# Editing a minibinder against a DUF1934 family protein

The target is a DUF1934 family protein from Mycoplasma nasistruthionis.

Target sequence: MNNKIKFKSVFTTLHDNKQQIIQFDAPLTIEEYPEEGFKQLIFNEPKLNQKNIIELYDNKAIFYTDNTTVELLQEGFGDVTINLTVPNNPNPIVMNWFTKVQEFTVSSNYLNFKYQMYSDKDTEAHTEFDLQIEIYQTEAN

Starting binder: SVRQDVLNILKGLVDFEKKDEVKPKPEPPKAPFVKSLRKEIAKNKDYSEETKKEADEVLKKVQEELEKNPGEDILDAVKKAYDLTPDEIKYLQ

Folding the sequences together gives this model.
Amino acid sequence: MNNKIKFKSVFTTLHDNKQQIIQFDAPLTIEEYPEEGFKQLIFNEPKLNQKNIIELYDNKAIFYTDNTTVELLQEGFGDVTINLTVPNNPNPIVMNWFTKVQEFTVSSNYLNFKYQMYSDKDTEAHTEFDLQIEIYQTEAN
Amino acid sequence: SVRQDVLNILKGLVDFEKKDEVKPKPEPPKAPFVKSLRKEIAKNKDYSEETKKEADEVLKKVQEELEKNPGEDILDAVKKAYDLTPDEIKYLQ
């Protein structure tokens, strides 16, 4: 059996309430780390073939890509790290943003994260995300 | 030079958008992203004060343009905010 991920993200820019939807299916690799208390969902975004890793715990999820790390905590603010690479500068410019989760659902075949993103904890959120992930299987070759 | 340093910052910004154009994960709205970049450049130790000043002036205009037109490509906003030669536009593309 081959694992697949169905990924759907609806994100809303809160200043004008405009929405965008990103949705795709992709092959999925699942790596279990029960001694450390997490598992990893590994897949490539199909348009850019960009590697994505979702690291799942019972009470948090951490999303990794090449240039960003997004932490979703069931309670409190999560950290976002964004790296901007500039030509002829060996040091990336690092931006630190924050998340606040409003819905956190983790089960064996379904994930739902509703969260807001902030550039500064003391300001209003600029973006809201509703992320729905399904894990399903297809027949092997 | 100061101008080349500013162009390199703008290139990084334009390239970040292209690399991350279609993302299933958190994508920051463009104007808040530019605002955060201005703050980090002001604190940066790698650039001269002259570069920081010119970069901030350009990025402020870029941020304002993206606030007016949130769906606009960053390169188009940069073209409106900075008087670029044809070769410089090609470099950013």

All structures and binding changes here are computer predictions, not lab measurements.

## Step 1: Pro28Met

Pro28, in the binder's loop between helices 1 and 2, rests against target Trp97. With Pro28Met, predicted affinity climbs. Methionine keeps Trp97 and also reaches target Ile82, so its longer, flexible side chain probably covers this hydrophobic patch better. The edited binder becomes the parent sequence.

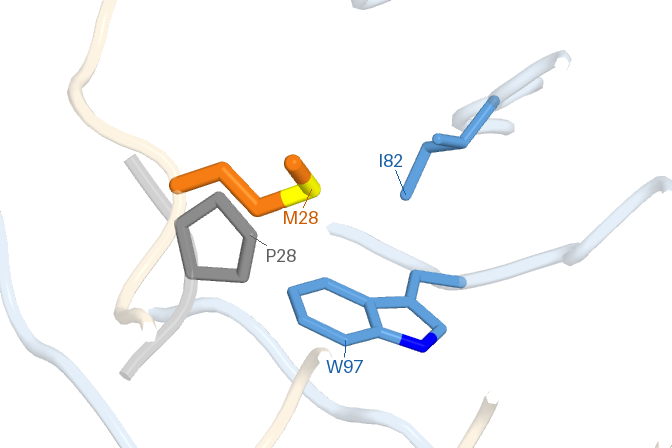
Pro28Met beside Ile82 and Trp97, with the old side chain gray, the new one orange and target residues blue. Each close-up shows one of several predicted models, with close polar atoms joined by dashes; the description keeps to bonds found in a majority of the models.

## Step 2: Lys23Gln and Lys25Gln

In the same loop, Lys23 touches target Ile22, and Lys25 touches target Thr65 and Thr68. Predicted affinity for the double variant goes up. Gln23 moves to Thr65, while Gln25 meets target Phe63 and Thr65 and hydrogen-bonds to Thr68. Neutral amides may settle into this surface more easily than charges, though this step cannot divide the credit. Both edits are kept.

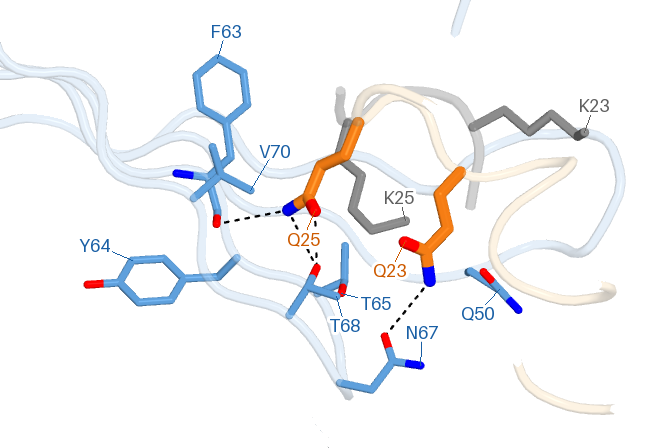
Lys23Gln and Lys25Gln near target Phe63, Thr65 and Thr68.

## Step 3: Val22Tyr and Glu27Arg

The binder's loop residue Val22 contacts target Glu45, Lys47 and Leu48, and its Glu27 contacts target Phe11. In this variant, the modelled bond with the target is stronger than in the parent sequence. Tyr22 lies against Lys47 and Leu48, and Arg27 adds target Phe129 to Phe11. Arginine generally suits aromatic neighbours better than glutamate does, but either edit could be responsible. Both carry forward.

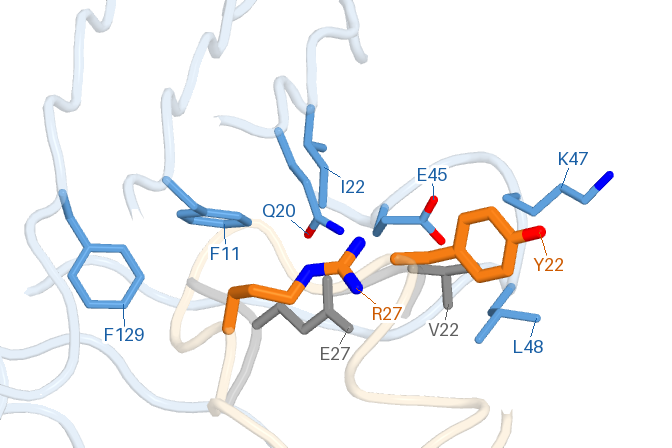
Val22Tyr and Glu27Arg with target Phe11, Lys47, Leu48 and Phe129.

## Step 4: Gly12Arg and Pro29Met

Gly12, in binder helix 1, just grazes target Leu84, Thr85 and Pro87. The loop's Pro29 sits on target Trp97, His126 and Thr127. Together, the edits are predicted to be highly detrimental to binding.

Arg12 meets target Leu84 and Val86, and Met29 adds target Met117, but binder Asn8 loses its hydrogen bond to the target's Pro87 backbone and binder Met28 leaves Trp97. Crowding at 12 or lost rigidity at 29 could be the cause. Neither edit is kept.

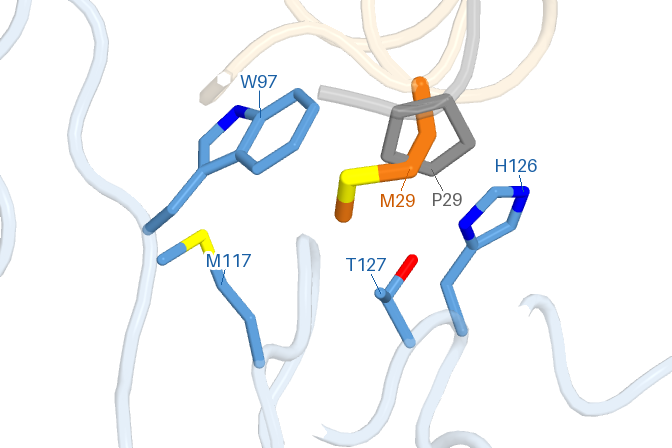
Pro29Met among target Trp97, Met117, His126 and Thr127.

## Step 5: Asp20Asn

Asp20, in binder helix 1, has no lasting contact with the target. Where Asp20Asn is made, computed affinity rises. Asn20 only brushes target Asn67 and Thr68, but the binder's loop adjusts: Gln23 hydrogen-bonds to target Asn52, Gln25 reaches target Phe129 and Pro26 reaches target Met117. Removing a negative charge near target Asp66 may help it settle. The edit joins the parent sequence.

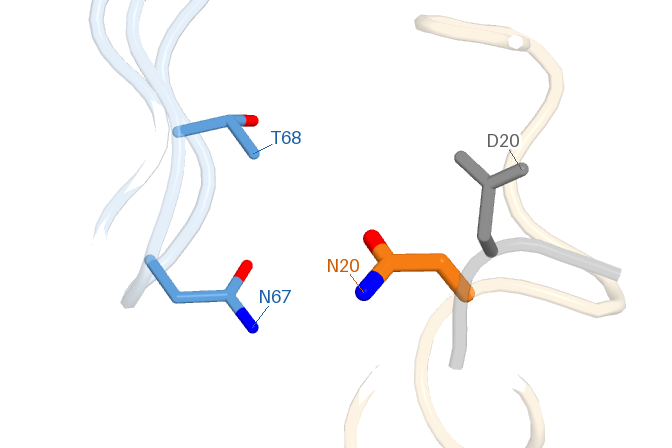
Asp20Asn near target Asn67 and Thr68.

## Step 6: Asp46Ser

Asp46, in the binder's loop after helix 2, hydrogen-bonds to target Asn89 and Asn91. Predicted affinity for Asp46Ser stays about the same. Serine only skims Asn89, which suggests those bonds add little, perhaps because water competes for them. Asp46 stays.

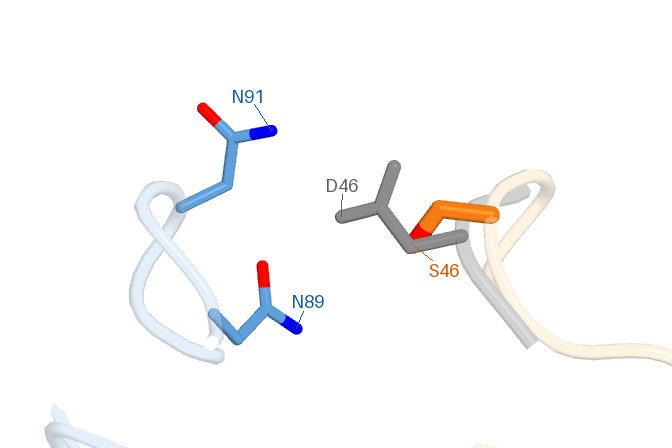
Asp46Ser beside target Asn89 and Asn91.

## Step 7: Tyr22Gly and Pro32Ala

The binder's Tyr22 lies along target Glu45, Lys47 and Leu48, and Pro32, in helix 2, touches target His126. This variant's modelled bond is about as strong as the parent's. Ala32 retains His126. Glycine gives up most of the tyrosine's contact, but binder Glu21 forms a salt bridge with Lys47 and touches Leu48, possibly compensating. The parent sequence is unchanged.

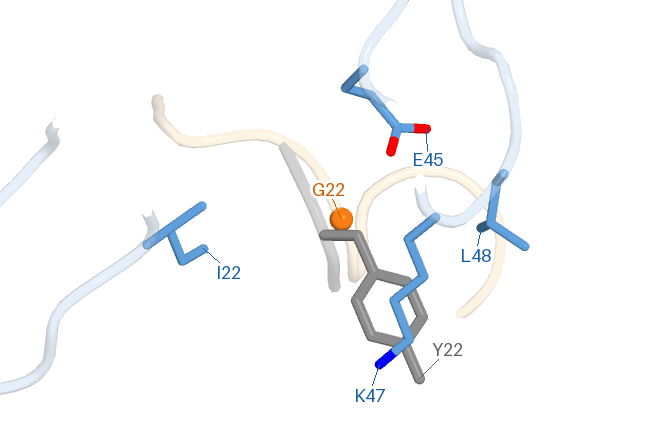
Tyr22Gly near target Ile22, Glu45, Lys47 and Leu48.

## Step 8: Pro24Leu

Pro24, in the binder's loop, nestles against target Phe7 and Phe24, and its backbone hydrogen-bonds to target Ser9. Pro24Leu is predicted to harm binding severely. Leucine keeps both rings and adds target Ile22, Phe43 and Glu45, yet the Ser9 bond disappears, as does binder Lys19's backbone bond to target Gln50. Proline's compact, rigid shape probably holds the loop in register. Pro24 stays.

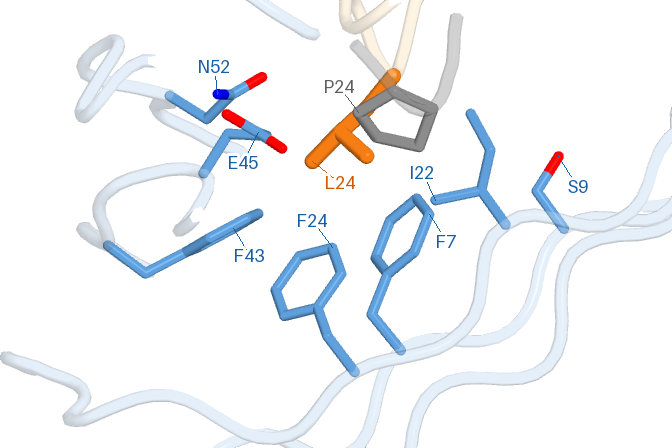
Pro24Leu among target Phe7, Ser9, Ile22, Phe24, Phe43 and Glu45.

## Step 9: Gln25Lys

The binder's Gln25 now contacts target Phe63 and Phe129 and hydrogen-bonds to target Tyr115. When it reverts to lysine, predicted affinity slips. Lys25 leaves those aromatics for target Thr65, Thr68 and a hydrogen bond to Asn67. The aromatic site seems to prefer a neutral amide, which supports a role for Gln25 in step 2. Glutamine is retained.

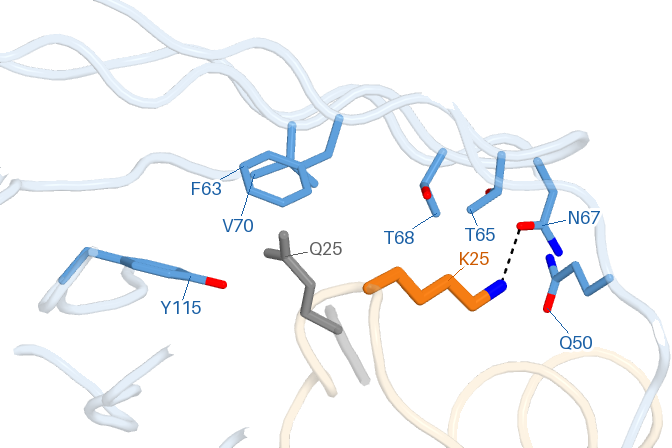
Gln25Lys near target Phe63, Thr65, Asn67, Thr68 and Tyr115.

## Step 10: Asp46Gln

This edit replaces the binder's aspartate that bonds to target Asn89 and Asn91. Expected affinity for Asp46Gln is essentially unchanged. Glutamine keeps only the Asn91 hydrogen bond, so the negative charge again looks dispensable. The edit is not adopted.

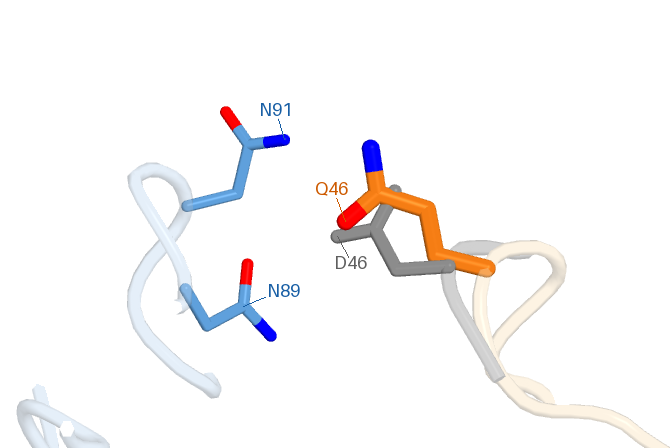
Asp46Gln beside target Asn89 and Asn91.

## Step 11: Asn20Thr and Tyr22Phe

Binder Asn20 sits at the fringe of target Asn67 and Thr68, while Tyr22 touches target Glu45, Lys47 and Leu48. The variant is modelled to hold the target about as firmly as the parent sequence does. Thr20 makes no persistent contact, and Phe22 keeps the tyrosine's partners. Apparently the tyrosine's hydroxyl is optional, and another small neutral residue can serve at 20. Neither edit carries forward.

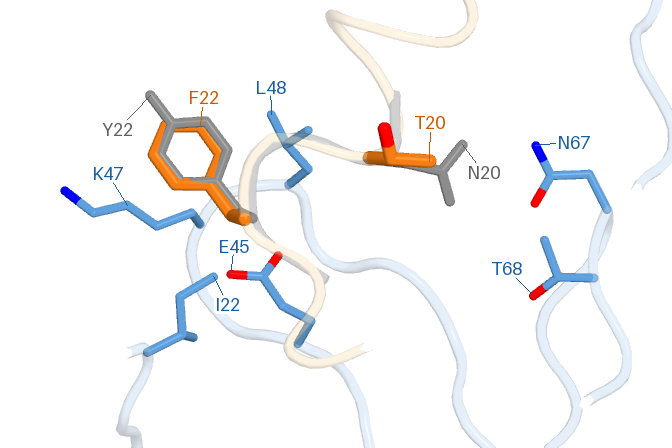
Asn20Thr and Tyr22Phe with target Glu45, Lys47, Leu48, Asn67 and Thr68.

## Step 12: Asp46Glu

Here the binder's Asp46, partner of target Asn89 and Asn91, gains one carbon. Asp46Glu is predicted to be neutral for binding. Like glutamine, glutamate bonds only to Asn91, so neither length nor charge seems to matter much here. The parent sequence keeps aspartate.

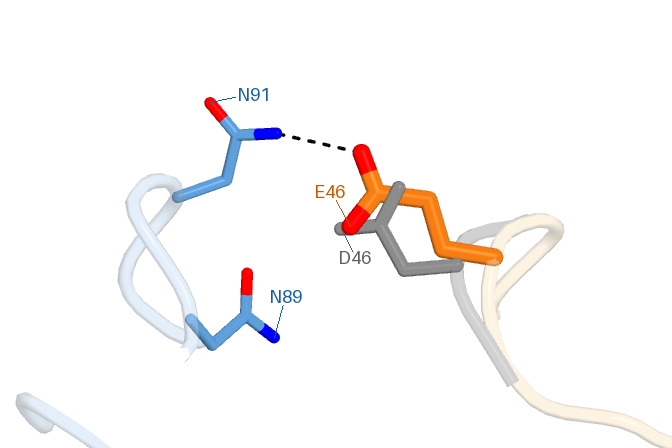
Asp46Glu beside target Asn89 and Asn91.

## Step 13: Phe16Met

Phe16, in binder helix 1, spans target Asn67, Thr68, Ile82 and Leu84. With Phe16Met, computed affinity falls. Methionine holds only Leu84, and binder Lys19 and Gln23 lose their hydrogen bonds to target Gln50 and Asn52. The broad ring likely braces the helix across a gap that a slender chain cannot fill. Phe16 stays.

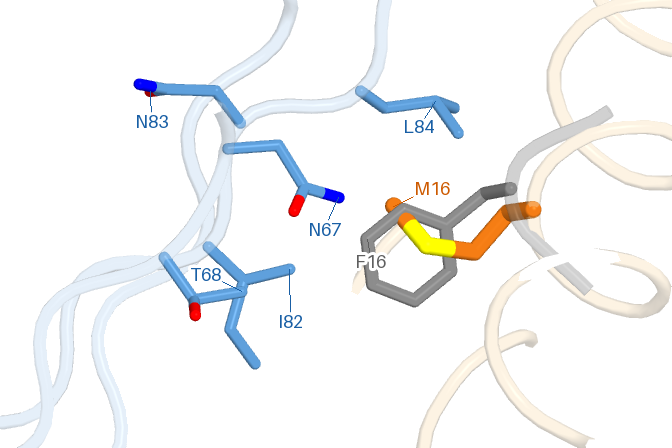
Phe16Met near target Asn67, Thr68, Ile82 and Leu84.

## Step 14: Asn20Phe and Tyr91Glu

Binder Asn20 lightly touches target Asn67 and Thr68, and Tyr91, in binder helix 5, grazes target Pro87. Predicted affinity for this pair goes down. Neither new side chain engages the target, and the binder's hydrogen bonds to target Ser9, Gln50 and Asn52 vanish. The effect looks indirect, and the contacts do not reveal which edit causes it. Both are dropped.

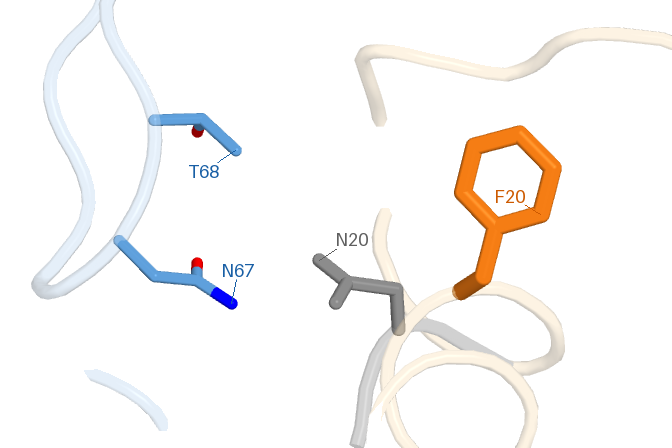
Asn20Phe near target Asn67 and Thr68.

## Step 15: Glu40Asn

Glu40, in binder helix 2, lies across target Ile93, Val94 and Met95. In the Glu40Asn variant, the predicted bond roughly matches the parent's. The shorter asparagine touches only Met95, but binder Ile41 picks up Ile93, which may offset the loss. Glu40 remains.

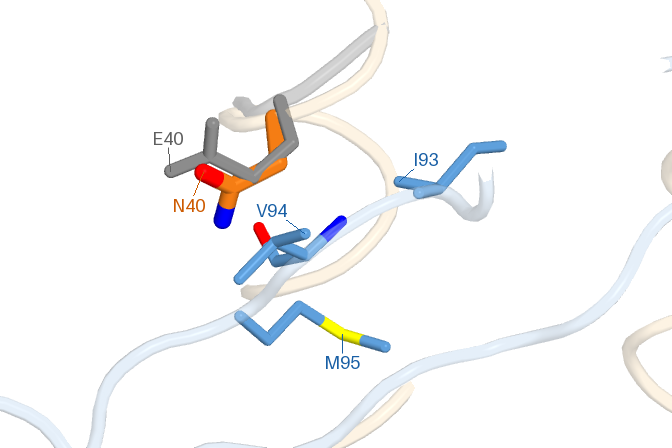
Glu40Asn beside target Ile93, Val94 and Met95.

## Step 16: Leu13Phe and Gln25Arg

Leu13, in binder helix 1, has only a glancing contact with target Leu84. Binder Gln25 engages target Phe63, Tyr115 and Phe129. The combination is predicted to be very damaging to binding.

Phe13 remains marginal to the interface. Arg25, much like lysine, abandons the aromatics, hydrogen-bonding instead to target Thr65, Asn67 and Thr68. That fits a site unsuited to long, positive side chains, although Phe13 may also disturb the binder's own packing. Neither edit is kept.

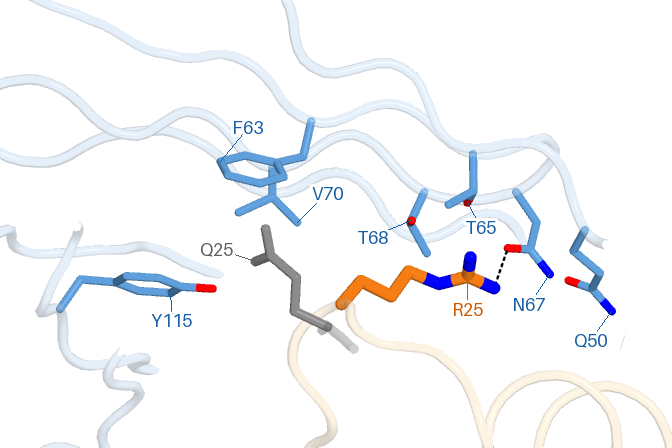
Gln25Arg near target Phe63, Thr65, Asn67, Thr68 and Tyr115.

## Step 17: Ser36Tyr

Ser36, in binder helix 2, fits against target Met95 and Trp97 and hydrogen-bonds to Trp97. Where Ser36Tyr is made, modelled affinity drops sharply. Tyrosine adds target Ser119 and a hydrogen bond to the target's Asn96 backbone, but loses the bond to Trp97. The binder loop's bonds to target Ser9 and Asn52 also go, suggesting that the ring shifts the binder's seating. Ser36 stays.

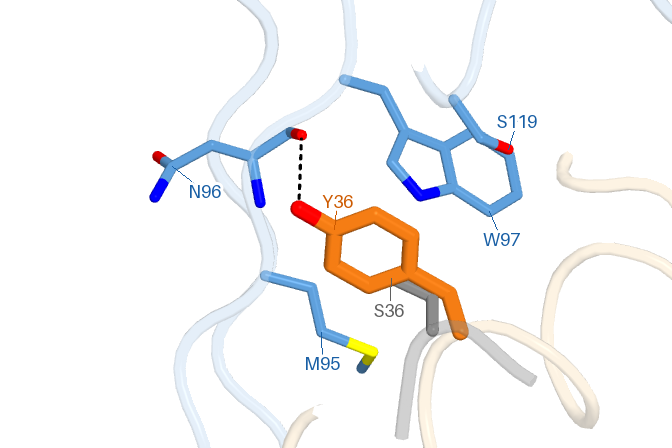
Ser36Tyr with target Met95, Asn96, Trp97 and Ser119.

## Step 18: Ser36Phe

The same binder serine, beside target Met95 and Trp97, becomes phenylalanine. Predicted affinity for Ser36Phe declines. This ring also reaches target Ser119 and forfeits the Trp97 hydrogen bond, while binder Met28 loses target Ile82 and Met117. Both aromatics probably crowd a spot suited to a small polar group, though the contacts do not explain why tyrosine fares worse. The edit is discarded.

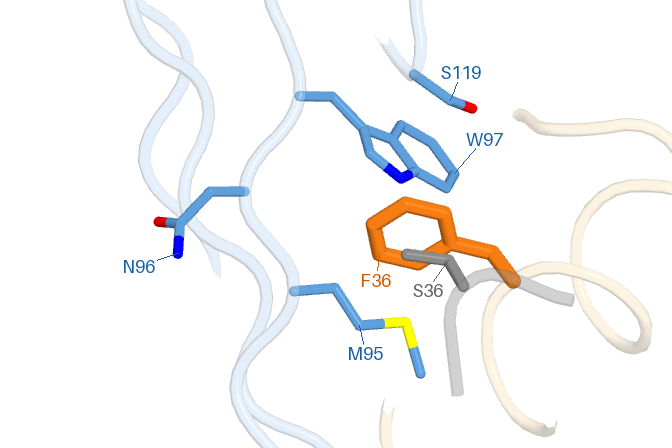
Ser36Phe with target Met95, Asn96, Trp97 and Ser119.

## Step 19: Leu37Glu

Leu37, in binder helix 2, sits against target Leu84 and Ile93. In the Leu37Glu variant, the modelled bond is far weaker than in the parent sequence. Glutamate keeps Leu84 but loses Ile93, and the binder loop's bonds to target Ser9 and Asn52 break. Stripping water from a charge to place it on a hydrophobic patch is probably too costly. Leu37 stays.

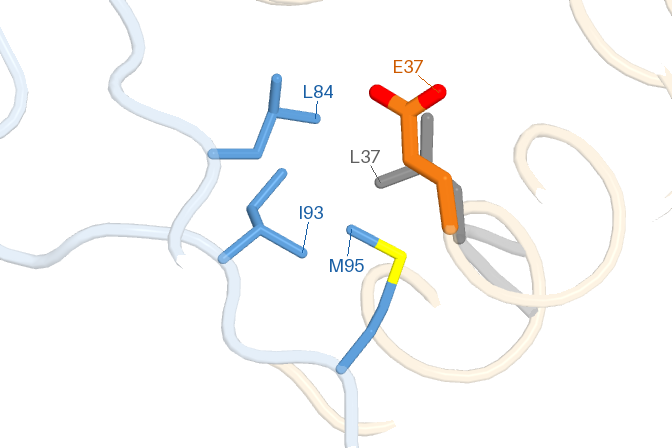
Leu37Glu near target Leu84, Ile93 and Met95.

## The final design

The best design is the parent sequence from step 5, carrying Asp20Asn, Val22Tyr, Lys23Gln, Lys25Gln, Glu27Arg and Pro28Met. It is predicted to bind far better than the starting binder, with a confidently modelled interface.

Final binder: SVRQDVLNILKGLVDFEKKNEYQPQPRMPKAPFVKSLRKEIAKNKDYSEETKKEADEVLKKVQEELEKNPGEDILDAVKKAYDLTPDEIKYLQ

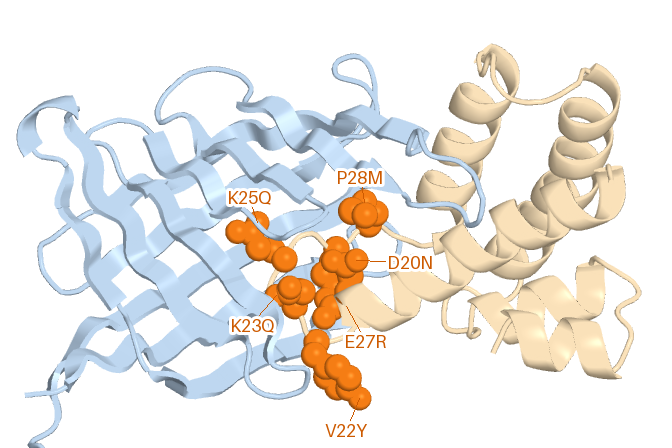
The final complex, with the target pale blue, the binder pale orange and side chains that differ from the start as orange spheres.

## What this target wants from a binder

The predictions favor a loop fitted closely to the target's aromatic-rich strands: a rigid proline at binder position 24 against target Phe7 and Phe24, a neutral glutamine at 25 bonding to target Tyr115, and a flexible, hydrophobic methionine at 28 over target Ile82 and Trp97. Binder Gln23 and Arg27 belong to favorable pairs but are never tested alone.

On the binder's helices, they favor an aromatic ring at 16 and a hydrophobic leucine at 37, both touching target Leu84, a small hydrogen-bonding residue at 36 and a small neutral one at 20. Binder Phe33 also covers the target's hydrophobic patch, though it is never varied. Positions 22, 32, 40 and 46 tolerate the replacements tried.

The predictions argue against positive charge at binder position 25, negative charge at 20 or 37, rings at 36, and the Gly12Arg and Pro29Met pairing. Extra contacts are a poor guide by themselves, since several larger side chains touch more of the target yet lower predicted affinity while existing hydrogen bonds are lost.